Substitutions in a nanobody designed against AseR

The target was the HTH-type transcriptional repressor AseR, from Bacillota: MNRLTNLFKILSDETRLRILVLLFQERCCVCELCGVLNVSQPKISKGLSKLKDLGIVADERKEKFVYYSLKSEDRALLGIIKNIVENIDAYPQLAEDRKNLSDKEKFSSQCCPSY

The starting nanobody was: EVQLVESGGGLVQPGGSLRLSCAASGFDLILYSVSWVRQAPGKGLEWIGRINPMGSPKYNPSLESLVTISRDNSKNTLYLQMNSLRAEDTATYYCARDKFVGMFDEGELDYWGQGTTVTVSS

Backbone model:
Amino acid sequence: MNRLTNLFKILSDETRLRILVLLFQERCCVCELCGVLNVSQPKISKGLSKLKDLGIVADERKEKFVYYSLKSEDRALLGIIKNIVENIDAYPQLAEDRKNLSDKEKFSSQCCPSY
Amino acid sequence: EVQLVESGGGLVQPGGSLRLSCAASGFDLILYSVSWVRQAPGKGLEWIGRINPMGSPKYNPSLESLVTISRDNSKNTLYLQMNSLRAEDTATYYCARDKFVGMFDEGELDYWGQGTTVTVSS
């Protein structure tokens, strides 16, 4: 039972949930996640670090960026995320995130170290 | 154990049709993008298309008019329908799973079936 209750604790954090919903749909770099979700980079990086430590996401260097993608074999976790994506119109924040995801490339050009 | 088993290959005459099956076990087809790939004798691998977790197919543009990918979620089975077959469609046909879960379709294919052979000959 601890495995299942821990899964819900993972999903109960808004930022982690939104990251997982996006990464089910497309892989993203940190800048794209920040832009699409309109969330600060430290908060995104903290969420990704937690998810990576839990073995739920993986990072991969592709060209000049590090991209994150889902890498979990937990069927309960993945099934919940898939069901949320299937019904995304019922969740206004997630629907907005998906709308912004279609234009994610405009946010990757804003990955400036100046900030 | 992740396993993919192709079936339905065989001898078919030019102009004929054939439906291949790919039975999956050890994972749920509705959580991964899964591809059909073929290899003609003495040739390299040619990607045919894939179906993503939401059931949306994407095809190699050169084959799009000749093939249809579908799946039966209750049987955890992927299908490839091929029509108007020609001698150049003679190949071993594989199904293969994307390395990463989700709708991602640019990844590496990490689990492959043994293949099923289709021969198009008069």

Every structure and outcome here came from computational prediction, with nothing measured in an assay.

The first variant put F100V and M103L into the starting nanobody, our template (numbered sequentially), and it ranked lower. In the template's CDR3 loop, F100 lay against target S69 and K71, while M103 rested on target F24 and Q25, its backbone hydrogen-bonded to that of F24. The variant could not be placed reliably, so its new contacts were unknown.

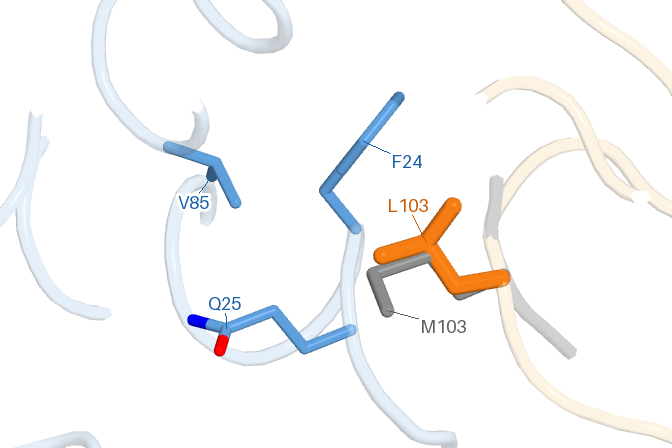
M103L near target F24, Q25 and V85, with the old side chain gray, the new one orange and target residues blue. These views use one predicted model apiece and draw its polar contacts as dashes; the description keeps to bonds found in a majority of the models.

Pairing F100I with M103L also ranked below the template. Isoleucine, like valine, branches near the backbone and may have been a poor substitute for a flat ring against target S69. With no dependable pose, neither substitution could be singled out.

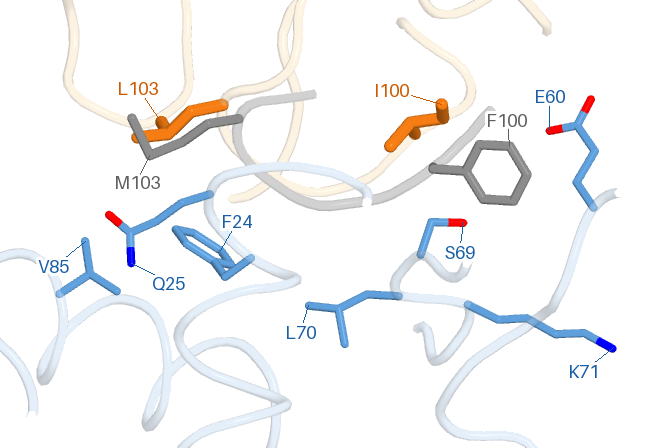
M103L and F100I with target F24, Q25, S69 and K71.

With D28E and M103Y, the modelled interface deteriorated. D28, in CDR1, had only grazed target R75. Glutamate kept its charge, while tyrosine put a rigid ring where flexible methionine had met target F24 and Q25. Crowding was possible, but the new arrangement was uncertain.

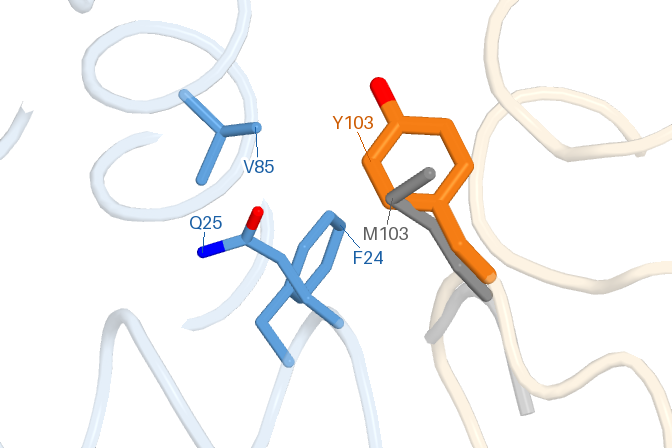
M103Y beside target F24, Q25 and V85.

P53W with F100T ranked lower. P53, in CDR2, had brushed target F24 and K82. Tryptophan added bulk and removed proline's backbone restraint, while threonine took away the ring at 100. Either might explain why no convincing pose emerged.

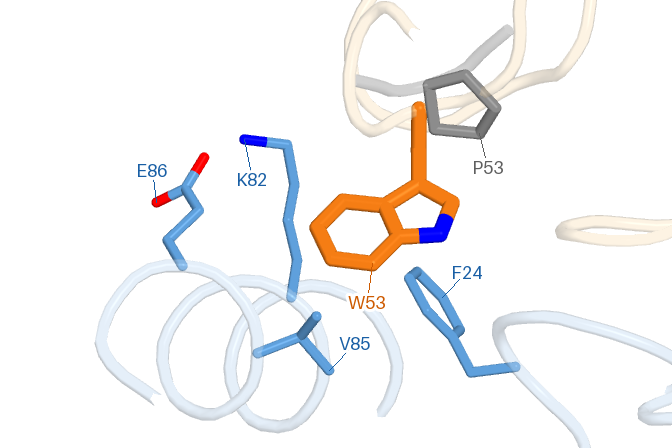
P53W near target F24, K82, V85 and E86.

Next came G102S and F104Q, and the modelled interface probably deteriorated. In CDR3, G102 had made glancing contact with target F24, and F104 had leaned on target R27. Aromatic rings pack well against arginine, which glutamine may have done less well, though its placement was unresolved.

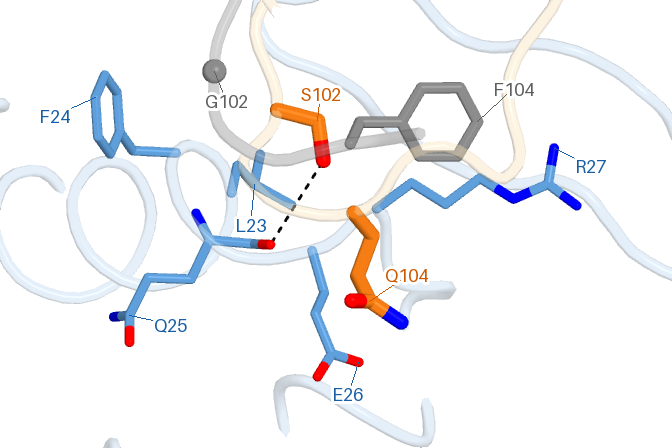
F104Q and G102S with target F24, Q25, E26 and R27.

The variant carrying I30V and G102F ranked lower. Valine shortened a CDR1 side chain that had rested on target K82, and phenylalanine put a large ring where glycine had allowed a flexible backbone. No trustworthy pose showed which mattered.

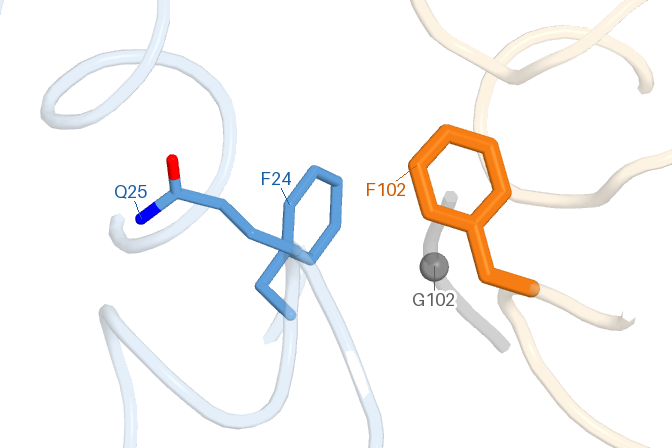
G102F, laid onto the template's pose, beside target F24 and Q25.

When P53F accompanied F100E, the modelled interface deteriorated. The new contacts were unclear, but glutamate replaced the ring on target S69 with a negative charge that nearby target E60 might have repelled. Losing the CDR2 proline could also have contributed.

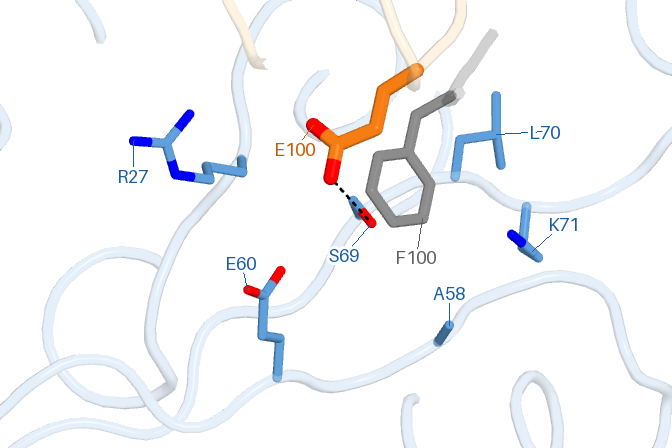
F100E among target R27, E60, S69 and K71.

F27R and P53L together ranked lower. The nanobody's F27 had only skimmed target R75, and P53 was similarly peripheral, so the old contacts explained little and no new ones could be trusted. An altered loop shape, or repulsion between the arginines, was conceivable.

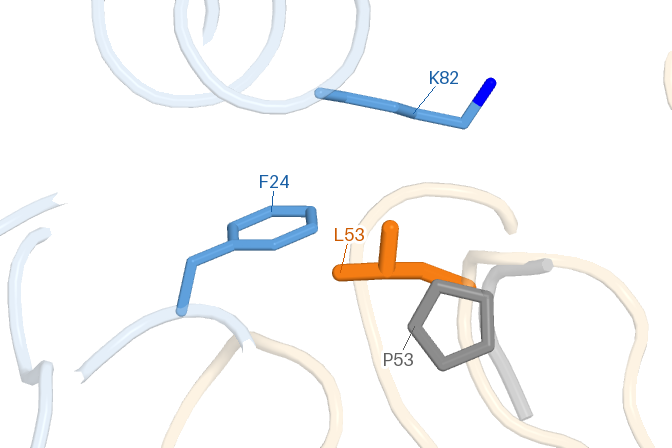
P53L beside target F24 and K82.

Introducing V101E and M103H made the modelled interface deteriorate. V101, in CDR3, had sat against target L70 and L78, a hydrophobic patch where burying a charge should be costly. Histidine also made position 103 more polar, and the variant found no clear placement.

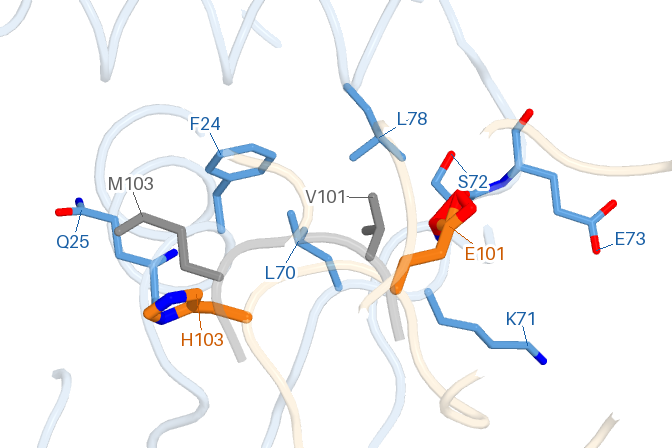
V101E and M103H with target F24, Q25, L70 and L78.

F100Y combined with V101L ranked lower. Tyrosine added a hydroxyl to the ring beside target S69, and leucine moved the branch point of the side chain facing target L70 and L78. Both changes were chemically modest, and the uncertain pose left the result unexplained.

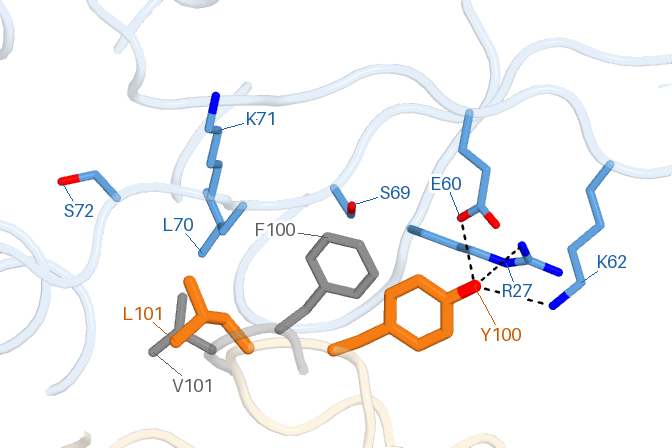
V101L and F100Y near target R27, E60, S69 and L70.

With I30S and G102S, the modelled interface deteriorated. Serine at 30 offered little hydrocarbon to lay against target K82, and serine at 102 may have restricted the loop near target F24. These remained guesses, since the complex was poorly defined.

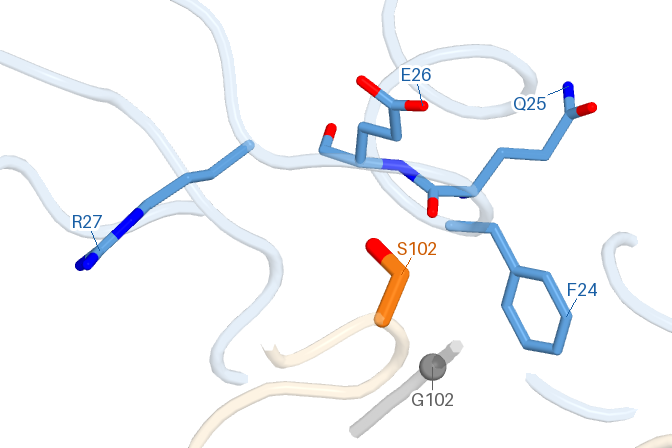
G102S, laid onto the template's pose, near target F24, Q25, E26 and R27.

K99D plus F104W ranked below the template. Aspartate reversed the charge of a CDR3 residue that had lightly touched target K71, and tryptophan enlarged the ring on target R27. Without a reliable pose, the effects of charge and size could not be separated.

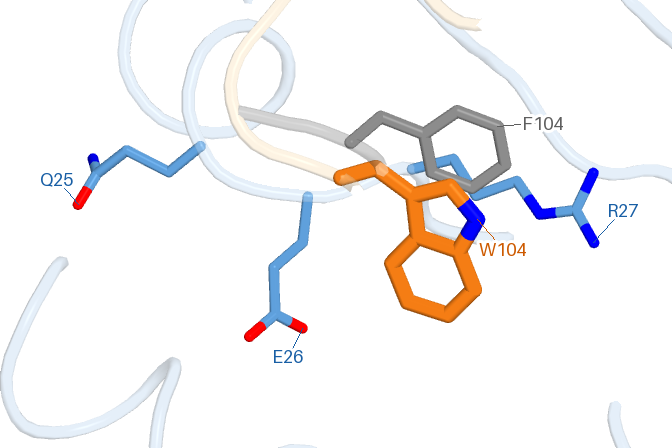
F104W beside target Q25, E26 and R27.

The pair I30W and M103N ranked lower. Tryptophan may have been too bulky against target K82, and short, polar asparagine may have covered target F24 less well than methionine. Where either ended up was uncertain.

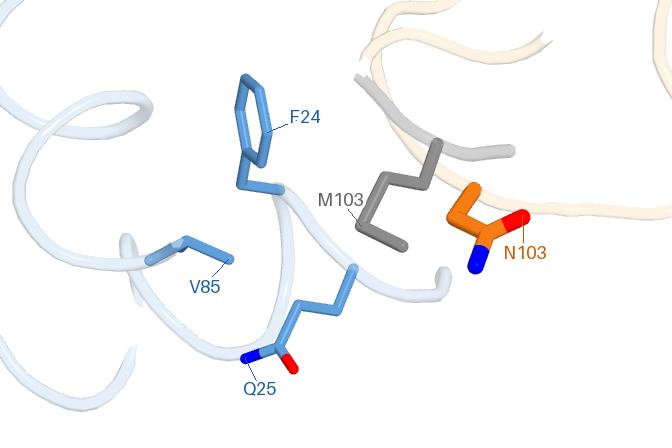
M103N, laid onto the template's pose, with target F24, Q25 and V85.

After G26H and F104D were introduced, the modelled interface deteriorated. The backbone of G26, in CDR1, had hydrogen-bonded to target R75, which histidine might have disturbed. Aspartate could in principle have paired with target R27, but it gave up the ring's packing, and no credible pose supported such a pairing.

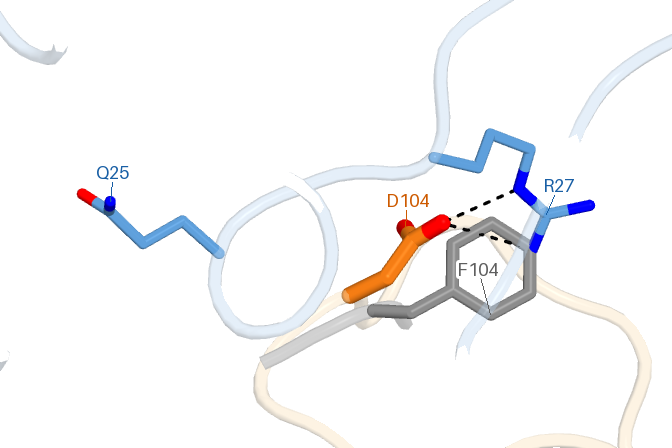
F104D near target Q25 and R27.

F100K with M103N ranked lower. The hydrophobic side chains that had met target S69 and F24 both became polar. The new geometry was unresolved, and any attraction between lysine and target E60 apparently did not compensate.

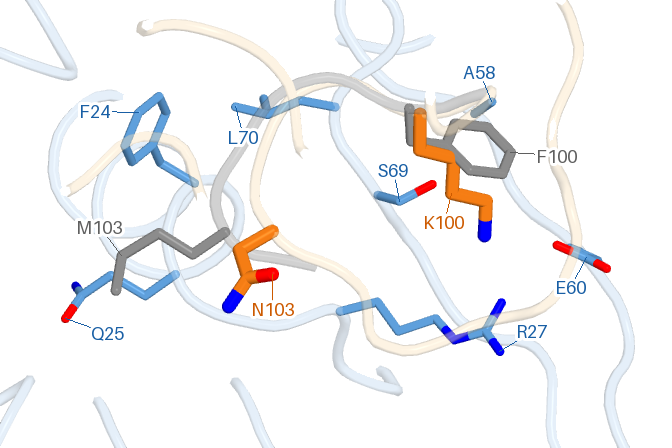
M103N and F100K, laid onto the template's pose, with target F24, Q25, E60 and S69.

With V101I and E106P, the modelled interface improved greatly, and this variant became the template. I101 kept valine's contacts with target L70 and L78 and also reached target K71. Further along CDR3, E106 had formed a salt bridge with target K62, whereas proline made no lasting target contact. The nanobody's framework residue R71 also came near target K82, a like charge. Fuller packing at 101, a stiffer loop from proline, or both may have outweighed those apparent costs, but neither substitution was tested alone.

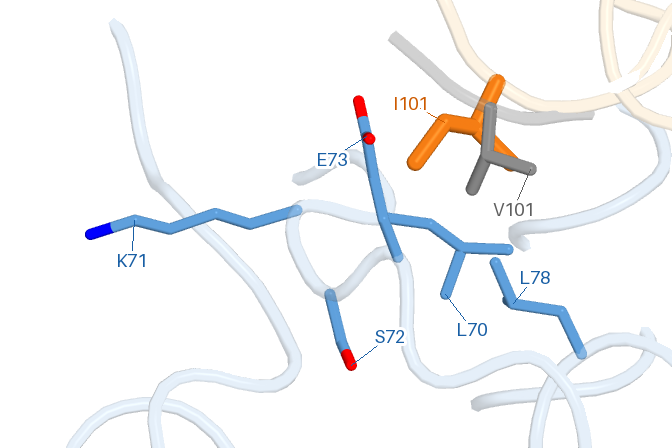
V101I among target L70, K71 and L78.

Adding F100Y and M103L to that template gave a variant that ranked higher, and both were kept. F100 had rested on target S69. Y100 preserved that contact, packed against target E60, and hydrogen-bonded to target R27 and E60. L103 retained methionine's packing on target F24 and Q25, along with the backbone hydrogen bond. The new polar contacts offered a plausible explanation, though the credit belonged to the pair. Each substitution had earlier appeared in a lower-ranked variant, suggesting that the accompanying residues mattered.

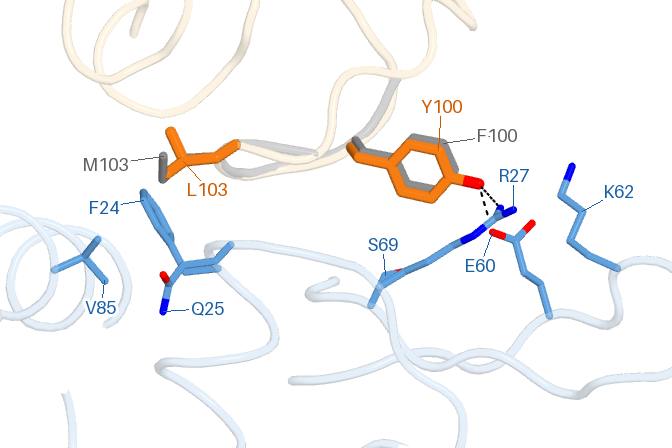
M103L and F100Y with target F24, Q25, R27, E60 and S69.

The best design overall thus carried F100Y, V101I, M103L and E106P. It ranked far higher than the start, with a moderately confident predicted interface, and its sequence was: EVQLVESGGGLVQPGGSLRLSCAASGFDLILYSVSWVRQAPGKGLEWIGRINPMGSPKYNPSLESLVTISRDNSKNTLYLQMNSLRAEDTATYYCARDKYIGLFDPGELDYWGQGTTVTVSS

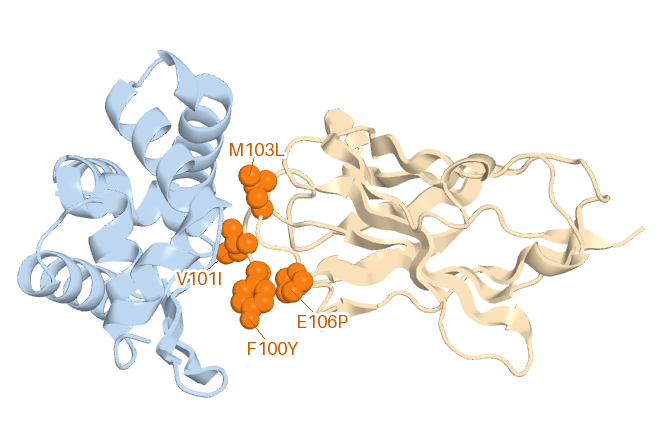
The whole final complex, with the target pale blue, the nanobody pale orange and the side chains that differ from the start as orange spheres.

So what did AseR want from a binder? The predictions favored an interface carried mainly by CDR3. That meant a ring able to hydrogen-bond at 100, facing target R27, E60 and S69, and a branched hydrophobic residue, isoleucine, at 101 against target L70, K71 and L78. It also meant an aliphatic side chain at 103 with its backbone bonded to target F24, and phenylalanine at 104 on target E26 and R27. Glycine at 102 and proline at 106 may have helped shape the loop.

Around that core, the favored design kept hydrophobic I30, L31 and M54 against the target's helical residues L78, K82, V85 and E86. The nanobody's D28, K99 and E108, though never changed in the template, ended in salt bridges with target R75, E60 and K62, respectively.

The predictions disfavored variants that removed the ring at 100, put charge at 101, made 103 polar, or replaced I30, P53, G102 or F104. Because every substitution came with a partner, those warnings applied to the combinations tried, and were weaker evidence against any single residue.